Scientist: The surface in question is mostly helical, mixing leucines and alanines with charged side chains, with bits of loop and strand alongside. It belongs to a DUF1330 domain-containing protein from Planktomarina temperata, and the binder is an antibody Fv.

Target sequence: MPKGYILSAHRSEANAAKKAAYNLLARDALKLAGGQVIVMAKPGSNLSVRENGIEQSTVIIKFQSYELALAAYESPQYQEALAALDGGADRDVRIFEGL

Starting binder: VH: EVQLVQSGAEVKKPGASVKVSCKASGYTITDYFMYWVRQAPGQGLEWIGEINTQNGKANFNEKFKSRATLTVDTSTSTAYLELSSLRSEDTAVYYCARGAVGGYWGQGTLVTVSS VL: DIQMTQSPSSLSASVGDRVTITCKASQNIYSVLAWFQQKPGKAPKGLIYSASTLHSGVPSRFSGSGSGTDFTLTISSLQPEDFATYYCQQLDYNTITFGQGTKVEIK

Colleague: All structures and binding effects here are computed, with no experimental measurement behind them. H: and L: mark the binder's heavy and light chains, unprefixed residues are the target's, and numbering is sequential along each chain.

Scientist: What does H:Val101 to Lys do, in CDR-H3?

Colleague: The valine has no dependable contacts, since the starting binder cannot be placed reliably. With lysine, the modelled interaction gets stronger, and this becomes the current lead. It lies against Leu24 and Leu25, probably using the long hydrocarbon part of its side chain.

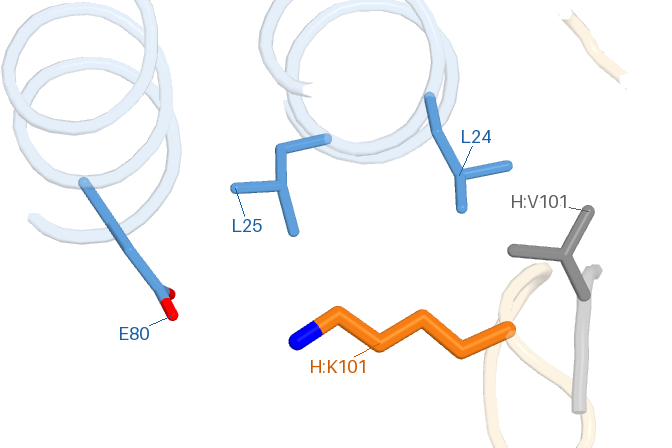
H:Val101 to Lys near Leu24, Leu25 and Glu80, with the old side chain gray, the new one orange and target residues blue. These views use one predicted model apiece and draw its polar contacts as dashes; some don't hold up in repeat predictions, and the text doesn't count them.

Scientist: And H:Asn52 to Tyr, in CDR-H2?

Colleague: The asparagine hydrogen-bonds to the backbone of Lys31 and Leu32 and rests against Leu32. Replacing it is predicted to be severely damaging. The binder no longer has a reliable placement, perhaps because the ring cannot reproduce those close bonds.

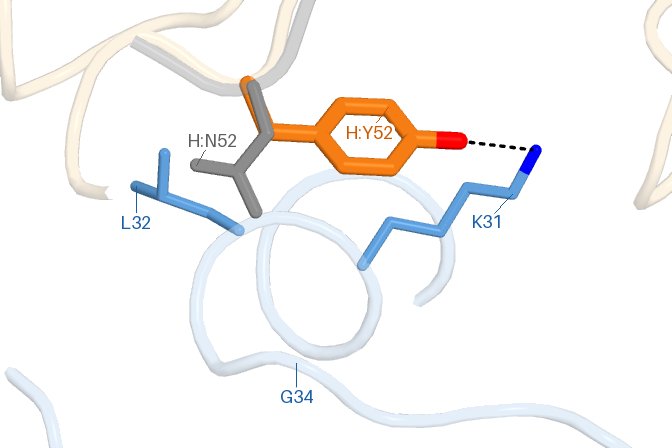
H:Asn52 to Tyr, with Lys31, Leu32 and Gly34.

Scientist: What about H:Asn52 to Trp, giving up the same backbone bonds?

Colleague: That design is predicted to bind far more weakly, so asparagine stays. Again no dependable arrangement emerges. A bulky ring seems a poor substitute for a small amide at this end of the helix.

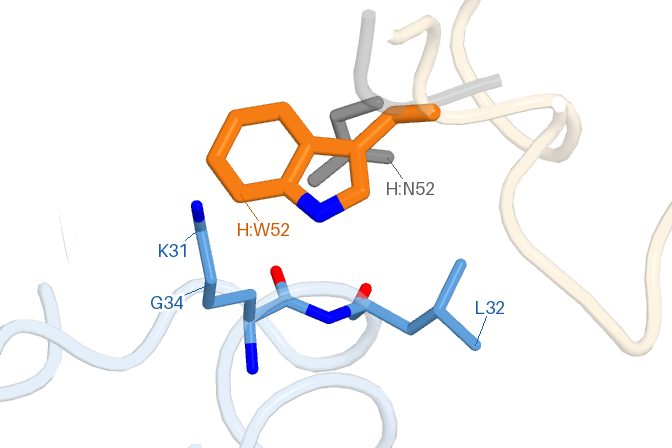
H:Asn52 to Trp, with Lys31, Leu32 and Gly34.

Scientist: In CDR-L3, how does L:Leu91 to Pro fare?

Colleague: The leucine touches Leu24 and Arg27. With proline the modelled interaction gets weaker, and leucine remains. Proline keeps Arg27, adding a backbone hydrogen bond, but loses Leu24. H:Lys101 also leaves Leu24, and the bonds from H:Asp31 to Gln77 and L:Tyr30 to Lys42 disappear. The rigid ring may reshape the loop and shift the binder.

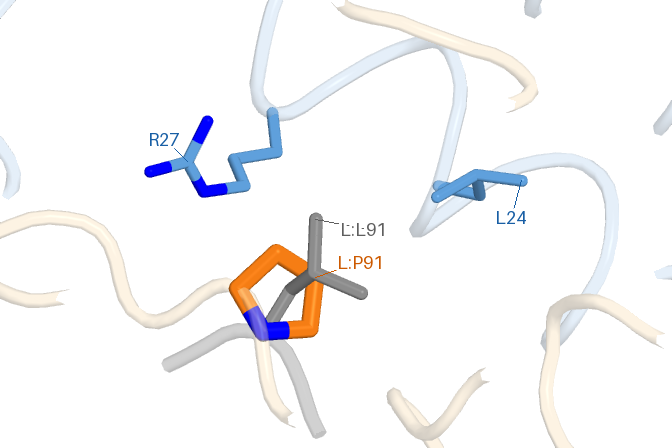
L:Leu91 to Pro, with Leu24 and Arg27.

Scientist: And L:Leu91 to Val, at that same contact with Leu24 and Arg27?

Colleague: This substitution is predicted to be advantageous and joins the current lead. Valine keeps both partners, and L:Val32 now reaches Leu24. A shorter hydrophobic side chain may let the light chain settle closer, without proline's backbone constraint.

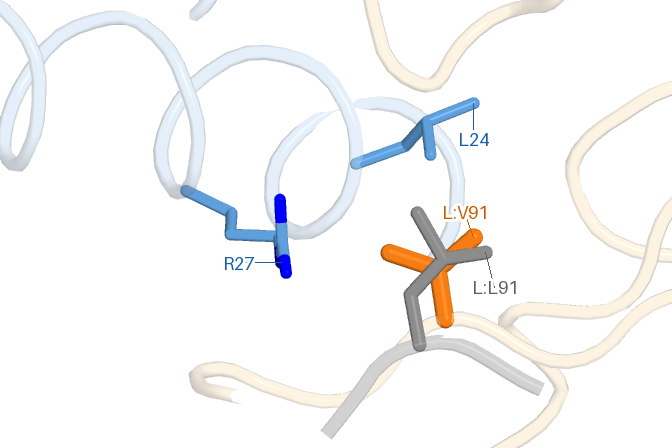
L:Leu91 to Val, with Leu24 and Arg27.

Scientist: What happens with H:Gly99 to His?

Colleague: Glycine only grazes Asp28. The histidine design is predicted to bind more weakly and is set aside. It does touch and hydrogen-bond to Asp28, so the contacts don't explain the result. Crowding or strain in the loop is possible.

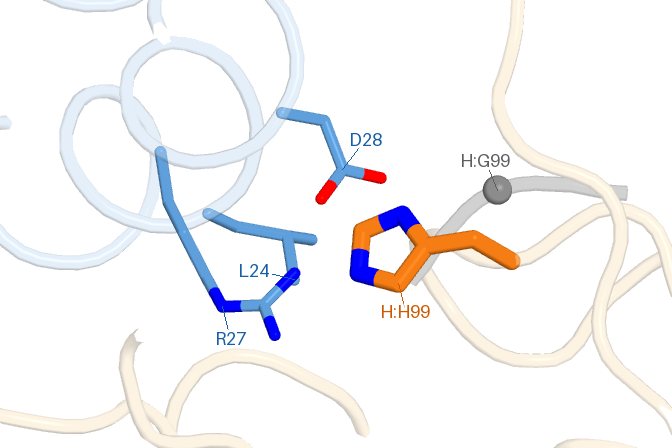
H:Gly99 to His, with Leu24, Arg27 and Asp28.

Scientist: Suppose we take H:Lys101 to Val, the starting residue.

Colleague: In the current lead, lysine sits against Leu24. On reverting, the modelled interaction gets much weaker, so lysine stays. Valine still touches Leu24, but hydrogen bonds vanish between the H:Asp31 backbone and Gln77, and between L:Ser50 and the Ala20 backbone. Lysine's length or charge apparently helps seat the whole binder.

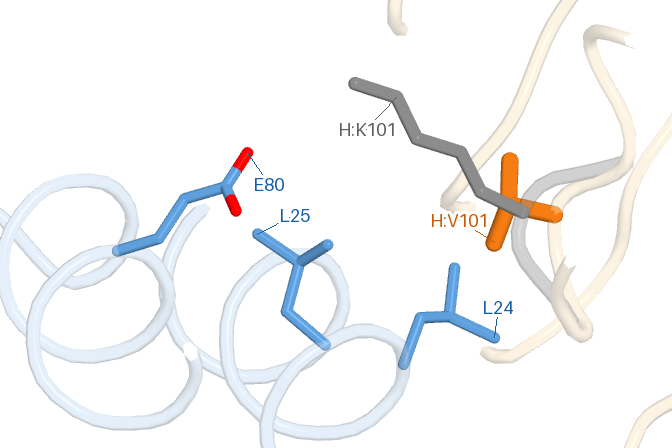
H:Lys101 to Val, with Leu24, Leu25 and Glu80.

Scientist: How about L:Tyr93 to Trp?

Colleague: Tyrosine touches Arg27, Lys31 and Val37 and hydrogen-bonds to the Gly35 backbone, while its own backbone bonds to Arg27 and Lys31. The tryptophan design is predicted to bind more tightly and becomes the current lead. It gives up the Gly35 bond, keeps the rest and adds Gln36. Broader coverage between helix and strand probably outweighs the lost hydroxyl.

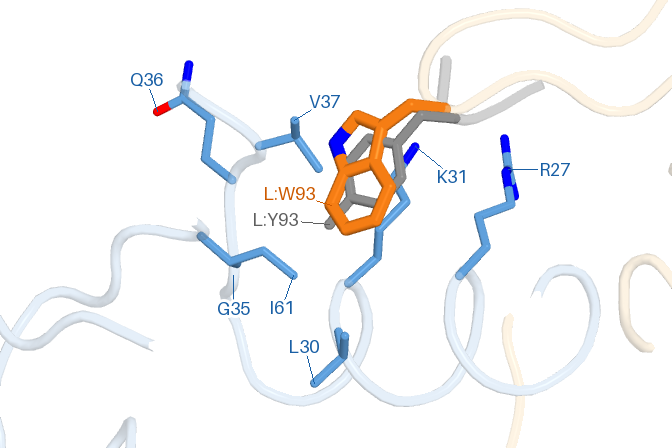
L:Tyr93 to Trp, with Arg27, Leu30, Lys31, Gly35, Gln36, Val37 and Ile61.

Scientist: What of H:Ala100 to Gly together with L:Thr53 to Tyr?

Colleague: The alanine's backbone bonds to Asp28, and the threonine, in CDR-L2, has no lasting target contact. Together the substitutions are predicted to be advantageous, and both are carried forward. Glycine keeps the Asp28 bond, while tyrosine lies on Ala17 and Ala21 and bonds to the Ala17 backbone. H:Asp31 gains a bond to Gln77, though H:Lys101 and L:Val91 lose Leu24. Small alanines plausibly leave room for a ring, but neither substitution can take the credit alone.

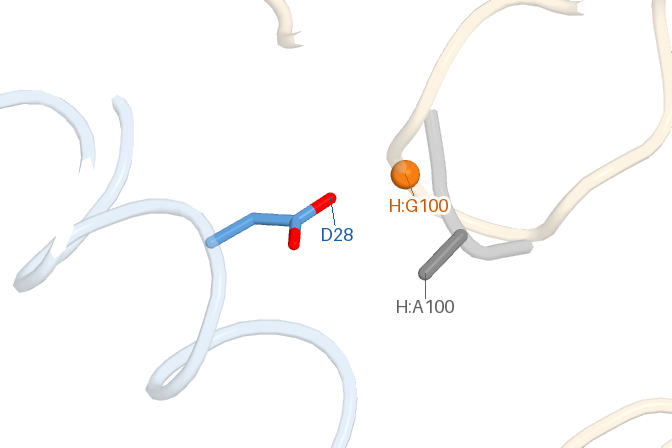
H:Ala100 to Gly beside Asp28, with the old binder laid onto the new pose.

Scientist: Does H:Gln54 to Arg matter?

Colleague: Glutamine rests on Leu32. Arginine is predicted to be tolerated, with no clear gain, so glutamine stays. The Leu32 contact persists, suggesting either long side chain serves. H:Phe33 picks up Asp28, but H:Glu50 comes near that same negative charge, and these effects may cancel.

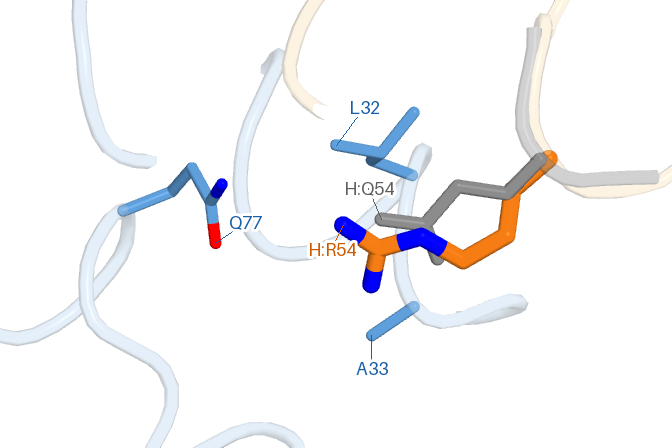
H:Gln54 to Arg, with Leu32, Ala33 and Gln77.

Scientist: And L:Tyr49 to Leu, in the framework?

Colleague: Tyrosine lies against Leu24. Without it the modelled interaction gets weaker, so it is retained. Leucine touches Leu24 and Leu25, and L:Val32 and L:Val91 gain contacts. However, L:Ser50 shifts its bond from the Ala20 backbone to Ala21, and the bonds from L:Tyr53 to Ala17 and H:Asp31 to Gln77 go. The ring may keep its neighbours aligned along the helix.

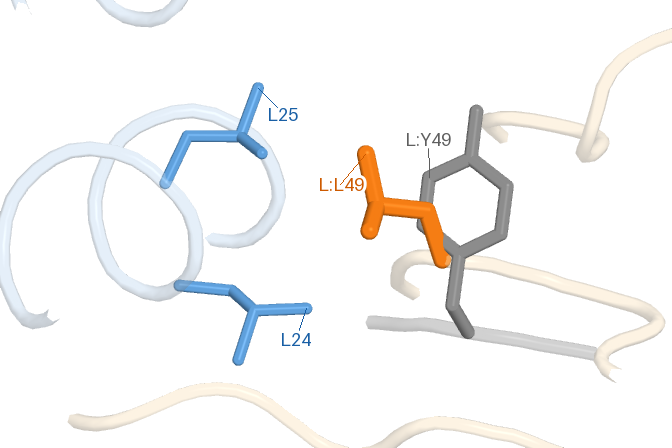
L:Tyr49 to Leu, with Leu24 and Leu25.

Scientist: In CDR-L1, what does L:Tyr30 to Asp do?

Colleague: Tyrosine leans on Lys42. The modelled interaction is essentially unchanged, and the current lead stands. Aspartate forms a salt bridge with Lys42, which perhaps only repays the lost ring contact and the cost of shedding water.

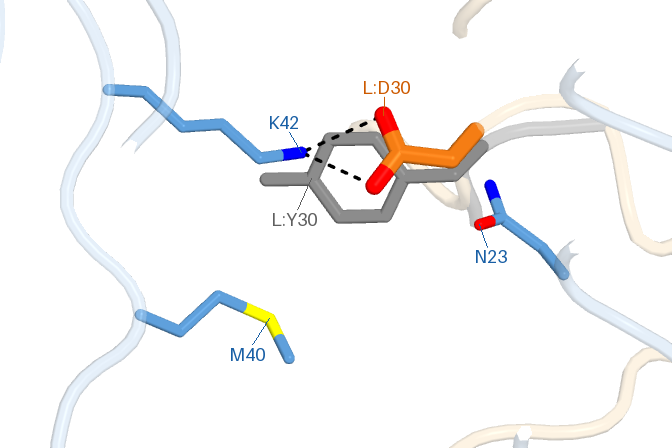
L:Tyr30 to Asp, with Asn23, Met40 and Lys42.

Scientist: What if H:Gly100 to Ala is combined with L:Trp93 to Tyr?

Colleague: Glycine's backbone bonds to Asp28. Tryptophan now covers Arg27, Leu30, Lys31, Gln36 and Val37, with backbone bonds to Arg27 and Lys31. The pair is predicted to be damaging and is dropped. Those backbone bonds all survive, tyrosine bonds to the Gly35 and Val37 backbone, and L:Val91 regains Leu24. Yet the ring covers only Lys31 and Val37. That fits the earlier preference for tryptophan, though alanine may contribute.

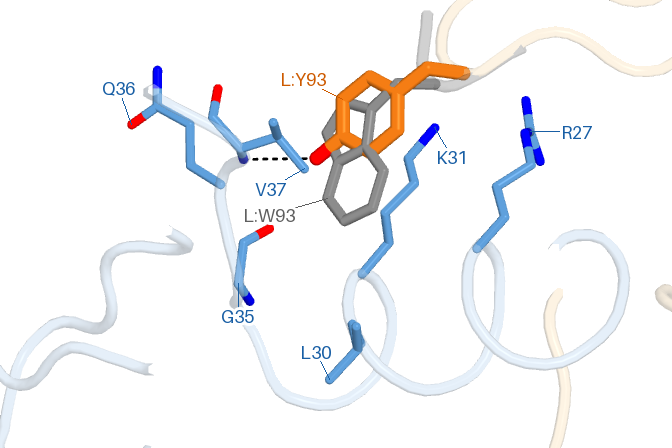
L:Trp93 to Tyr, with Arg27, Leu30, Lys31, Gly35, Gln36 and Val37.

Scientist: And L:Ser50 to Tyr with L:Trp93 to Asn?

Colleague: Serine touches Ala20 and bonds to its backbone, while tryptophan spans the patch just described. This design is predicted to bind much more weakly, and neither substitution is kept. Tyrosine meets Asn23 instead of Ala20. Asparagine keeps Gln36, Val37 and the Lys31 bond and bonds to the Val37 backbone, but loses Arg27 and Leu30. Elsewhere contacts shift, and H:Asn52 loses its Lys31 bond. Either substitution could be unseating the binder.

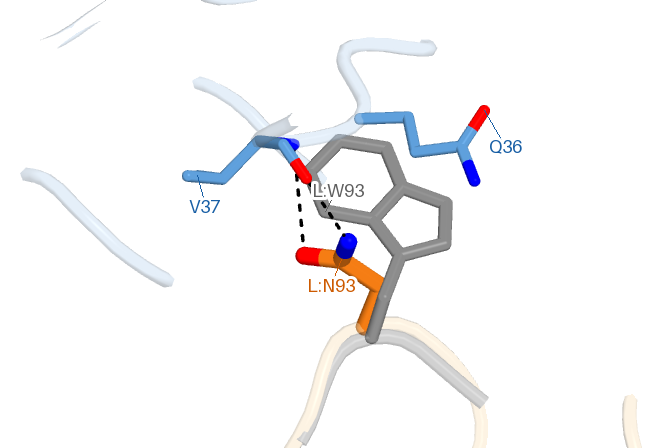
L:Trp93 to Asn beside Gln36 and Val37, with the old binder laid onto the new pose.

Scientist: How does H:Asn52 to Ile compare?

Colleague: Asparagine still bonds to the backbone of Lys31 and Leu32. With isoleucine the modelled interaction gets far weaker, so asparagine remains. Isoleucine touches Leu32 and H:Phe33 gains Asp28, but the bonds are gone. Taken with the aromatic designs, this suggests that the amide's hydrogen bonding matters, beyond size alone.

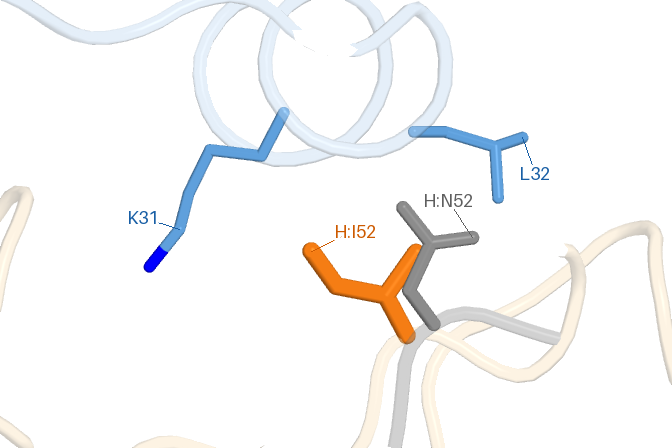
H:Asn52 to Ile, with Lys31 and Leu32.

Scientist: What about L:Ser52 to Thr?

Colleague: Serine just brushes Ala17. Threonine is predicted to be tolerated, without displacing the current lead. It is equally remote from Ala17, so the extra methyl probably has little to engage, although H:Phe33 again reaches Asp28.

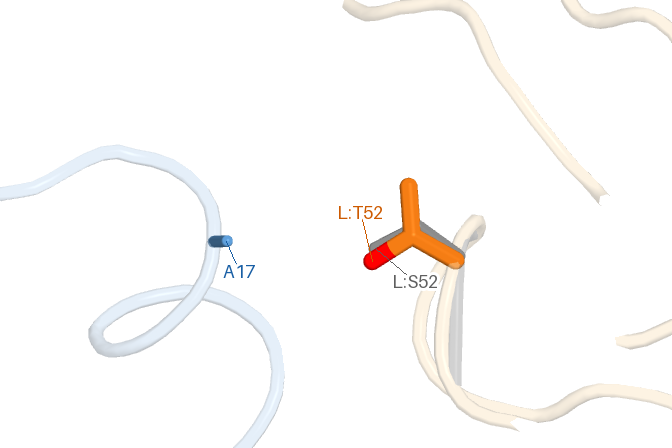
L:Ser52 to Thr, with Ala17.

Scientist: And H:Phe33 to Leu, in CDR-H1?

Colleague: Phenylalanine contacts Lys31 and Leu32. Here the modelled interaction gets stronger, giving a new current lead. Leucine keeps both and adds Asp28, while L:Val91 regains Leu24 and H:Asp31 loses a bond to Gln77. Phenylalanine reached Asp28 in other designs without benefit, so leucine's smaller, more flexible shape may be what helps.

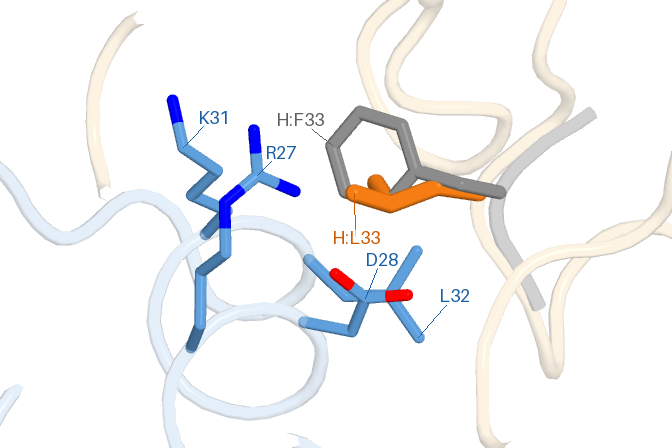
H:Phe33 to Leu, with Arg27, Asp28, Lys31 and Leu32.

Scientist: What does H:Gly100 to Ser do?

Colleague: Glycine bonds to Asp28 through its backbone. Predicted binding is about the same with serine, and glycine stays. The bond persists, presumably because it needs no particular side chain.

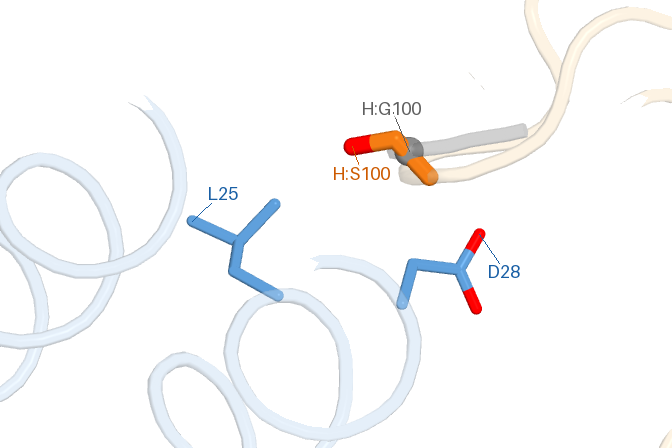
H:Gly100 to Ser, with Leu25 and Asp28.

Scientist: Which design comes out best overall?

Colleague: The one carrying H:Leu33, H:Gly100, H:Lys101, L:Tyr53, L:Val91 and L:Trp93. It is predicted to bind far more tightly than the start, with a confidently modelled interface.

Its sequence: VH: EVQLVQSGAEVKKPGASVKVSCKASGYTITDYLMYWVRQAPGQGLEWIGEINTQNGKANFNEKFKSRATLTVDTSTSTAYLELSSLRSEDTAVYYCARGGKGGYWGQGTLVTVSS VL: DIQMTQSPSSLSASVGDRVTITCKASQNIYSVLAWFQQKPGKAPKGLIYSASYLHSGVPSRFSGSGSGTDFTLTISSLQPEDFATYYCQQVDWNTITFGQGTKVEIK

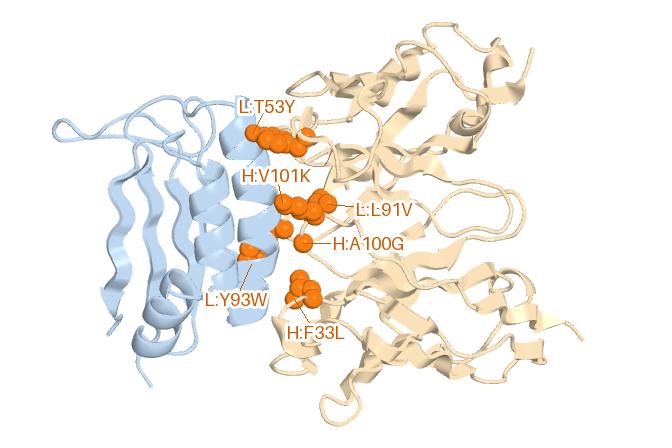
The whole final complex, with the target pale blue, the binder pale orange and side chains that differ from the start as orange spheres.

Scientist: So what does this target want from a binder?

Colleague: The predictions favor a polar network around Arg27, Asp28 and Lys31. H:Glu50 forms salt bridges with Arg27 and Lys31, and H:Tyr35 hydrogen-bonds to Arg27 and Asp28, though neither binder residue is varied here. The backbones of H:Gly100, L:Asp92 and L:Trp93 add bonds, and the small amide of H:Asn52 holds the backbone of Lys31 and Leu32.

Around that network, they favor close-fitting side chains: a broad ring at L:Trp93 between helix and strand, compact hydrophobic groups at L:Val91 and H:Leu33, a long lysine at H:Lys101 beside Leu25, and a ring at L:Tyr49 on Leu24. L:Ser50 and L:Tyr53 follow the alanine-rich stretch, though their individual contributions are unresolved. There is some freedom at H:Gln54, H:Gly100, L:Tyr30 and L:Ser52.

They disfavor aromatic or hydrophobic replacements for H:Asn52, valine in place of H:Lys101, histidine at H:Gly99, proline at L:Val91 and leucine at L:Tyr49. A new hydrogen bond or salt bridge does not by itself mean tighter predicted binding, especially when established contacts are lost elsewhere.